User: The target is a BolA family transcriptional regulator from Cyanophyceae.

Target sequence: MDATATIKTILQEKIGATIVEIEDRSDLHKHHQGRMNAPVGSGHYDAIVVAASFAGKTMMQQHRMVYAALSDQMQTTIHALSLKTYTPEQWQQI

Starting nanobody: EVQLVESGGGLVQPGGSLRLSCAASGFTFDDDWMSWVRQAPGKGLEWVAVIDTSGSDTDYVDSVKGRFTISRDNAKKSLYLQMNSLRAEDTAVYYCAREIIDPNGGLILSFVRGQGTLVTVSS

Here is the predicted structure of the unmutated complex.
């Protein structure tokens, strides 16, 4: 999709991410069995980001790299971002 | 209801200091990392600082390192940002934000309702 594709491209270009799994979950909380509590509109995203550039960094530092890369999207399209970060080595062990 | 209420902004001269506060209610403050983010006029949101649940680990955007200090008081359910040596480029609306720890090892950056607190650095 346009928004998720844009986020993926930015992370590939700015962080060198080799894997970006991203999902717009704004509609996923509309389970027919549960209450819809997610805001409509600016989008909630689940993201898994794998990049060699994360090596030697704490999770706190890795997440800050992603937030910095997405500064414009945080203003416009991202209302909430659920983020998991891995090195390629960590990703292999999952 | 989750509420985060920012205060302490104002007009200050370059080189001056301000201390921002964020009062939290409606959630278990002690369980979350907390962040300050800012939005300069006509710019996107910029993450500024983050603090873990106990306050033992922090990180900052490079442009504020050595000038800003994030802290928290879990007993008062409050987050703070001490801003020293302020520059014109620090002018922004400042927001506090929760970073909720996902059981699967991720973090959820979630913006709170509210207007933020305006910091203007100008001679």
């Amino acid at each position: 999709m346009d928004a998720t594709a844009t986020i993926k491209t930015i992370l590939q270009e700015k962080i060198g991410a080799t894997i970006v799994e991203i999902e717009d979950r704004s509609d996923l909380h509309k389970h027919h069995q549960g209450r819809m509590n997610a805001p409509v509109g600016s989008g909630h995203y689940d993201a898994i980001v794998v990049a060699a550039s994360f090596a030697g960094k704490t999770m706190m530092q890795q997440h800050r790299m992603v937030y910095a890369a997405l500064s414009d999207q945080m203003q416009t399209t991202i209302h909430a971002l659920s983020l998991k970060t891995y090195t390629p080595e960590q990703w292999q062990q999952i | 209801e989750v509420q985060l209420v920012e205060s302490g902004g104002g007009l200050v001269q370059p080189g001056g200091s301000l201390r921002l506060s964020c009062a939290a209610s409606g959630f278990t403050f002690d369980d979350d990392w907390m962040s300050w983010v800012r939005q300069a006029p006509g710019k996107g949101l910029e993450w500024v600082a983050v603090i873990d649940t106990s306050g033992s680990d922090t990180d900052y955007v490079d442009s504020v390192k050595g000038r800003f200090t994030i802290s928290r008081d879990n007993a008062k359910k409050s987050l703070y940002l001490q801003m020293n040596s302020l520059r014109a480029e620090d002018t922004a609306v400042y927001y506090c934000a929760r970073e909720i720890i996902d059981p699967n090892g991720g973090l959820i950056l979630s913006f709170v309702r509210g207007q933020g607190t305006l910091v203007t650095v100008s001679s």

Every structure and every effect on binding here comes from computation rather than experiment.

With residues numbered sequentially along each chain, what is the expected affinity change for D to S at nanobody position 52?

Expert: A decrease. D52 in CDR2 only grazes the target's M60, yet the serine variant cannot be placed reliably on the target. So faint a contact does not explain the loss, and D52 stays.

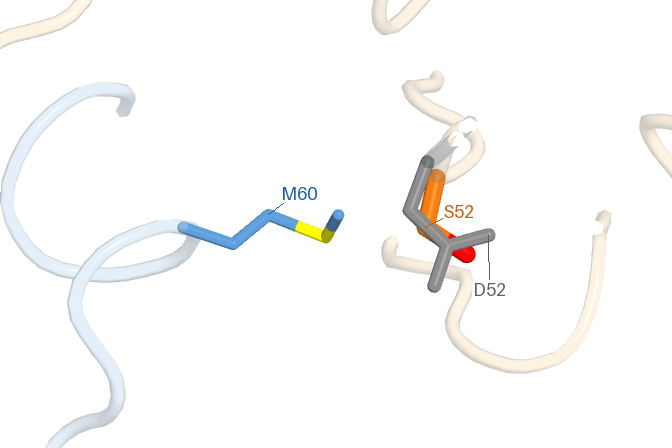
D to S at position 52 beside target M60, with the old side chain gray, the new one orange and target residues blue. Dashes in these pictures mark polar contacts in a single prediction; some don't hold up in repeat predictions, and the text doesn't count them.

User: Does G to W at position 106, together with L to F at position 107, make the nanobody stick better?

Expert: Yes, predicted binding improves. In CDR3, G106 only brushes target L83 and K84, whereas tryptophan spreads across the strand residues D46, A47, I48, S82, L83 and K84. F107 keeps leucine's contacts with target M59 and H63 and its backbone hydrogen bond to L83. Some packing disappears elsewhere, including binder W33 against target M59. The broad tryptophan ring plausibly helps, but this variant cannot separate the mutations. Both enter the working design.

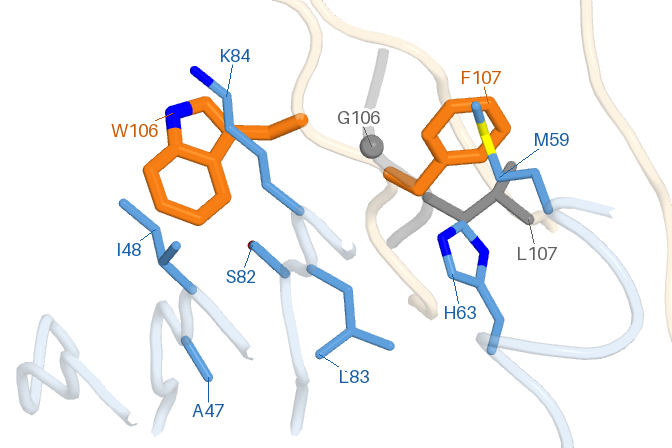
G to W at position 106 and L to F at position 107, with target A47, I48, M59, H63 and S82 to K84.

User: Following D to E at position 57, how does the variant compare with the working design?

Expert: It is predicted to bind comparably. The longer CDR2 side chain still rests on target M60 and adds a hydrogen bond and packing with target T58, while binder W106 loses target A47. With no net benefit, D57 stays.

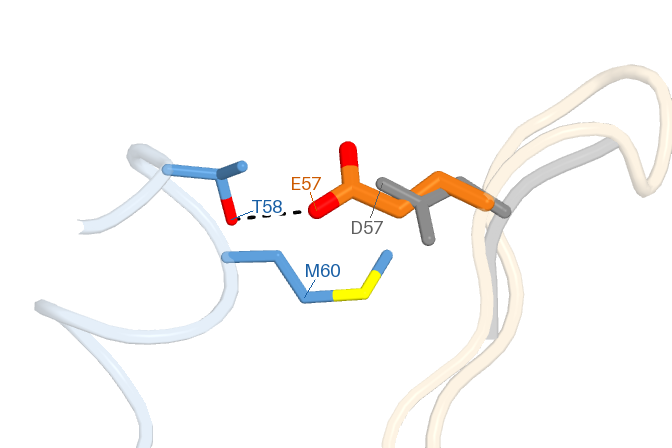
D to E at position 57, with target T58 and M60.

User: Is D to W at position 52, combined with W to N at position 106, bad news for binding?

Expert: Yes, predicted binding suffers badly, and no dependable bound arrangement emerges. A bulky ring arrives where D52 grazed target M60, and the ring covering the target's strands is removed. Either could be responsible, and neither mutation is kept.

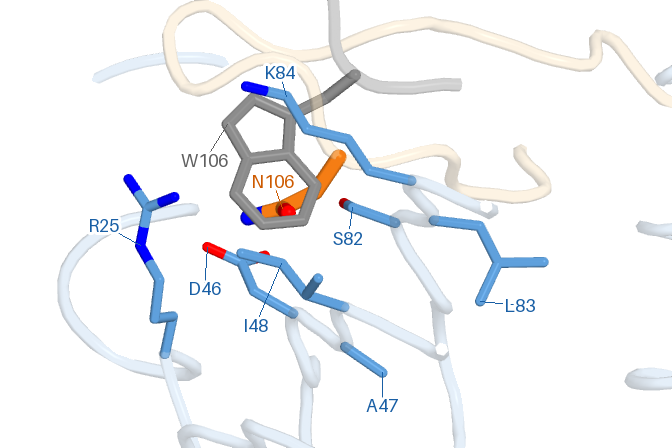
W to N at position 106, overlaid on the working design's pose, with target D46 to I48 and S82 to K84.

User: What affinity change is expected for S to T at position 110?

Expert: None to speak of. This CDR3 serine has no steady partner, and threonine only skims target H79 and A80. Binder L45 and L109 pick up packing on target Q75 and M74, respectively, without evident benefit. S110 stays.

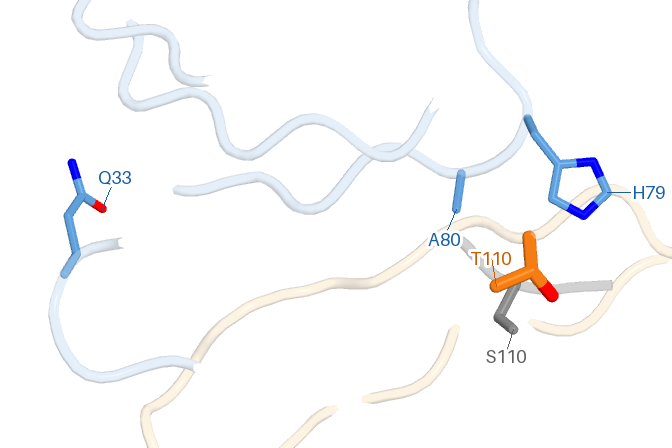
S to T at position 110, with target Q33, H79 and A80.

User: Does E to I at position 99 tighten binding?

Expert: Yes, modelled binding improves. E99 in CDR3 forms a salt bridge with target R64, which isoleucine trades for packing against Y67 on the same helix. In the binder's framework, Q39 gains a hydrogen bond to target Q75, and L45 settles against that residue too. Burying a charge means shedding its bound water, so a nonpolar side chain beside the tyrosine ring may be the better bargain. I99 joins the working design.

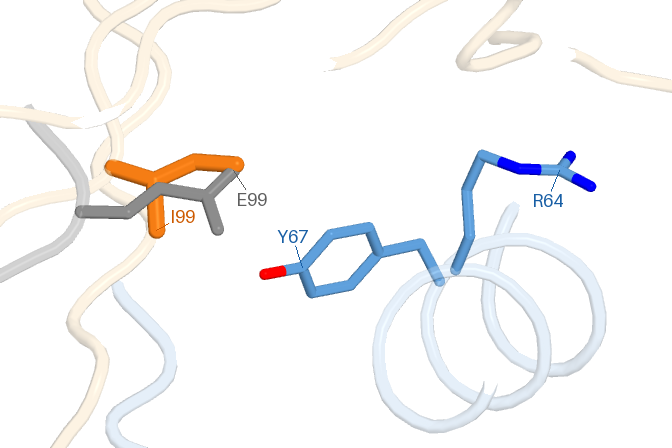
E to I at position 99, with target R64 and Y67.

User: After D to Q at position 32, how does binding compare with the working design?

Expert: It is predicted to be worse. Neither side chain at this CDR1 position makes lasting contact with the target, so the contacts offer no explanation. D32 stays.

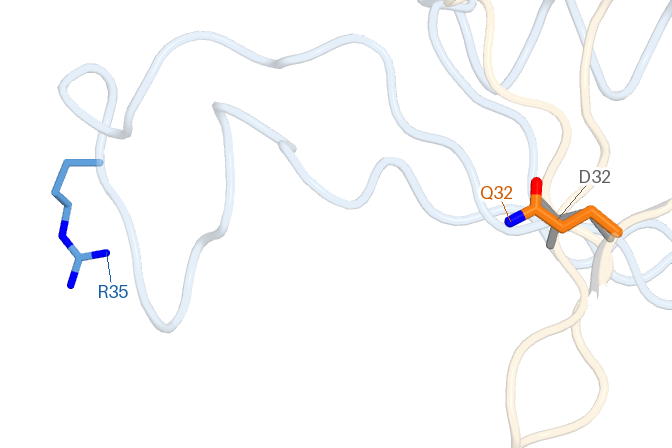
D to Q at position 32, with target R35.

User: Does W to Y at position 106 spell trouble?

Expert: Yes, computed binding falls sharply. Tryptophan lies across target D46, I48, S82, L83 and K84, while the tyrosine variant has no trustworthy placement from which to read contacts. A smaller ring may cover this surface too poorly. W106 stays.

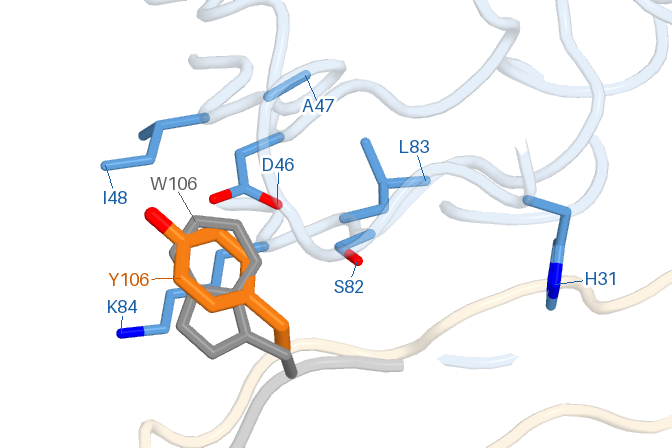
W to Y at position 106, with target H31, D46 to I48 and S82 to K84.

User: What is the expected affinity change for L to I at position 109?

Expert: An increase. In this comparison, both CDR3 side chains touch target Y67 and M74, and the backbone hydrogen bond to target L81 persists. Isoleucine also packs against L81. It has leucine's size but branches closer to the backbone, which may fit this hydrophobic patch better and favor an extended, strand-like shape. I109 is carried forward.

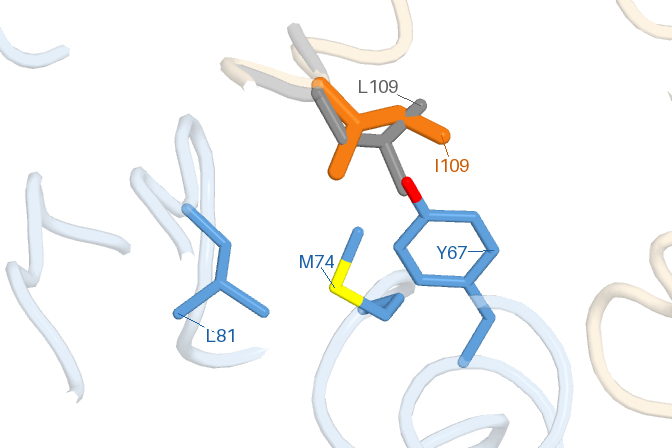
L to I at position 109, with target Y67, M74 and L81.

User: Does G to V at position 105 give a better grip on the target?

Expert: No, predicted binding is far worse. G105 in CDR3 makes only glancing contact with target L83 and K84, and with valine the bound position becomes uncertain. The loop may need glycine's backbone freedom or lack room for a side chain here. G105 stays.

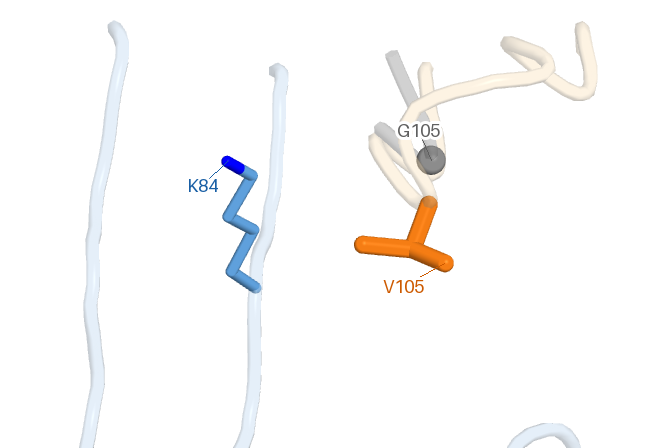
G to V at position 105, with target K84.

User: Following I to F at position 109, how does the variant compare with the working design?

Expert: It is expected to bind far worse. Phenylalanine keeps target Y67, M74 and the backbone bond to L81, but stops packing against L81. Binder I99 loses target Y67, and packing on target R64 shifts from binder V50 to W47. The ring seems too bulky to fit without disturbing its neighbors. I109 stays.

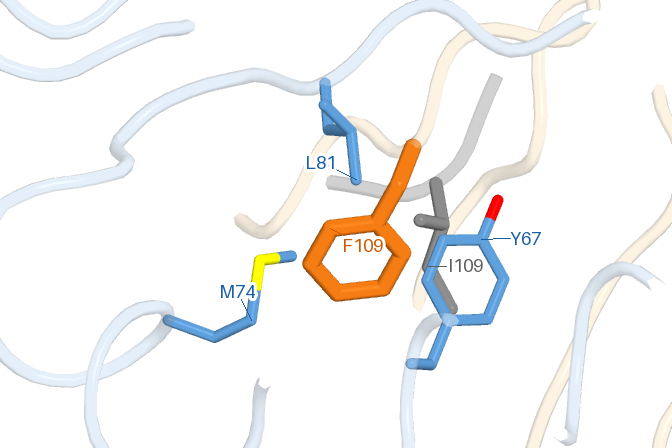
I to F at position 109, with target Y67, M74 and L81.

User: Is I to N at position 108 bad news?

Expert: No, the prediction is neutral. This CDR3 residue swaps packing against target S82 for a hydrogen bond to it, suggesting that the small polar serine accepts either partner. Binder L45 also gains a backbone hydrogen bond with target S71, and binder V61 meets target R64. The working design keeps I108.

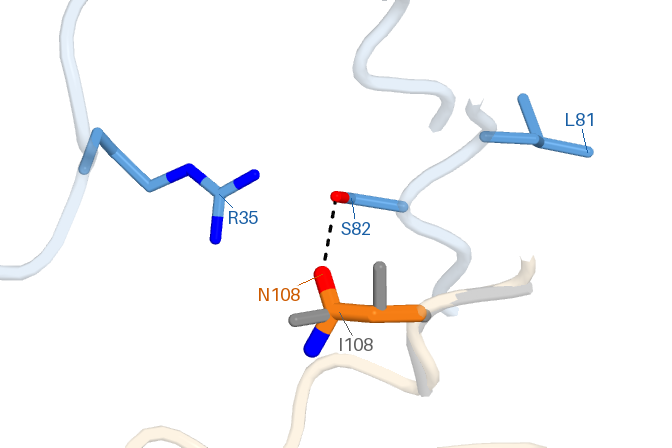
I to N at position 108, with target R35, L81 and S82.

User: What affinity change is expected for T to M at position 58?

Expert: Essentially none. Both side chains at this CDR2 position merely brush target M60, so methionine's extra length finds no new contact. The binder keeps T58.

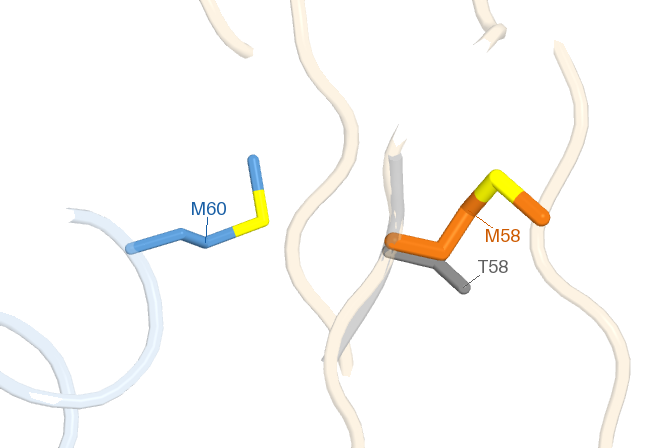
T to M at position 58, with target M60.

User: Does W to N at position 106, on its own, make the nanobody stick better?

Expert: No, modelled binding is much weaker. Asparagine only skims target S82 and K84, giving up tryptophan's coverage of D46, I48 and L83. Binder N104 also loses its backbone hydrogen bond to target K84, and binder L45 loses target M74. A small polar amide apparently cannot replace the broad ring, even with position 52 untouched. W106 stays.

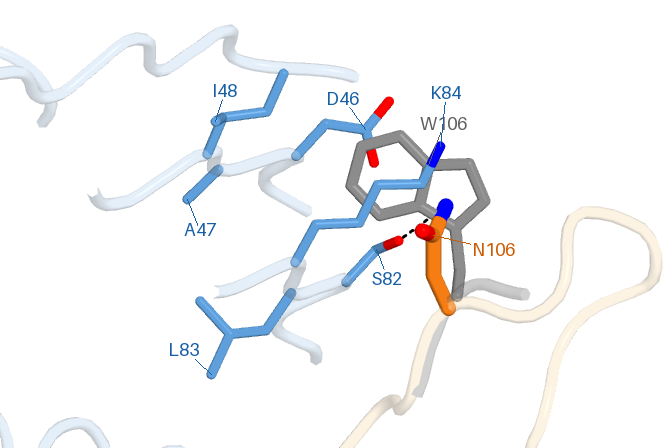
W to N at position 106, with target D46 to I48 and S82 to K84.

User: With I109 now in place, how does W to Y at position 106 compare with the working design?

Expert: It is predicted to bind worse. This time the contacts can be read: tyrosine holds target S82, L83 and K84 but misses D46 and I48. That suggests tryptophan's advantage is its reach across both strands, which being aromatic does not guarantee. W106 stays.

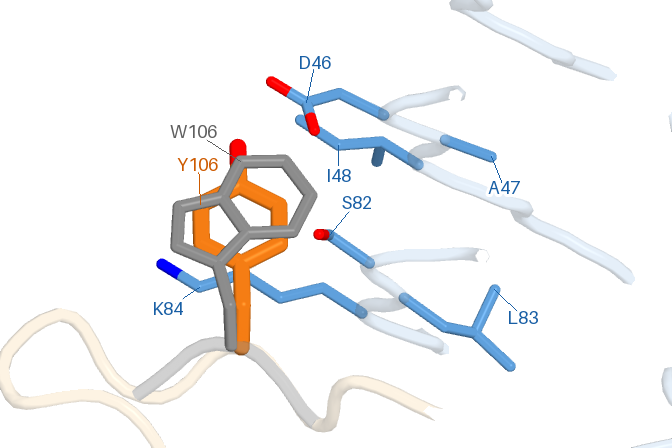
W to Y at position 106, with target D46 to I48 and S82 to K84.

User: Does I to E at position 109 hurt binding?

Expert: Yes, predicted binding drops steeply. Glutamate keeps target Y67 and the backbone bond to L81 and forms a salt bridge with R64, but no longer packs against M74 or L81. Meanwhile, R64 loses its salt bridge with binder D59 and its hydrogen bond with binder Y60. New packing by binder W47, W106 and F111 does not compensate. The charge probably suits this hydrophobic patch poorly and competes for an arginine that already has partners. I109 stays.

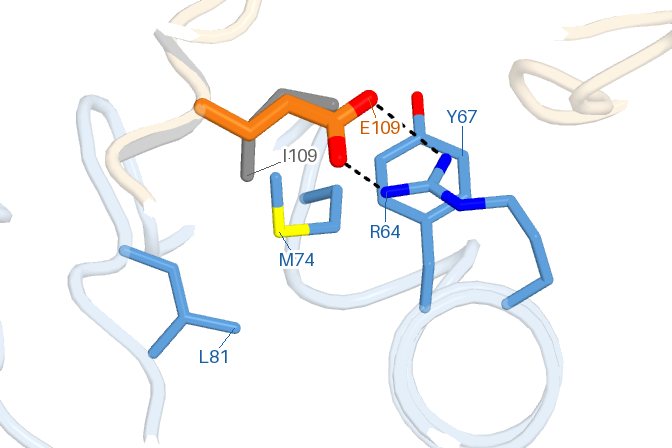
I to E at position 109, with target R64, Y67, M74 and L81.

User: Which design comes out best overall?

Expert: The one combining E to I at position 99, G to W at position 106, L to F at position 107 and L to I at position 109. It is predicted to bind far better than the starting nanobody, and its interface is modelled with confidence.

Final sequence: EVQLVESGGGLVQPGGSLRLSCAASGFTFDDDWMSWVRQAPGKGLEWVAVIDTSGSDTDYVDSVKGRFTISRDNAKKSLYLQMNSLRAEDTAVYYCARIIIDPNGWFIISFVRGQGTLVTVSS

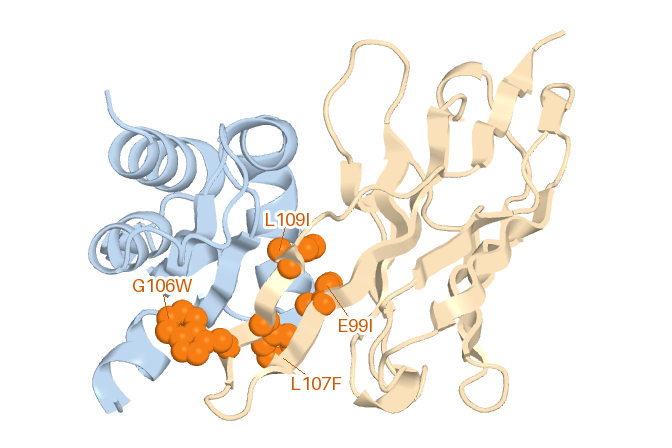
The whole final complex, with the target pale blue, the binder pale orange and side chains that differ from the start as orange spheres.

User: What does this target want from a binder?

Expert: The predictions favor a CDR3 that pairs its backbone with target L81 and L83 and lays well-fitted hydrophobic side chains around that pairing. Tryptophan is preferred at 106 to span the strands, isoleucine at 109 to fit among target Y67, M74 and L81, and isoleucine over glutamate at 99 beside Y67. F107 covers target M59 and H63, though its own contribution is never isolated.

Around this core, binder W33, V50, D57 and D59 meet target M60, and D59 also pairs with target R64. Framework residues Q39, L45 and W47 together engage target Y67, M74 and Q75. The mutations tried at binder positions 57, 58, 108 and 110 change little, even when they add a hydrogen bond.

The predictions argue against shrinking 106, placing an aromatic ring or a negative charge at 109, and putting valine in place of G105. They also favor keeping the binder's D32 and D52, although direct contacts do not show why.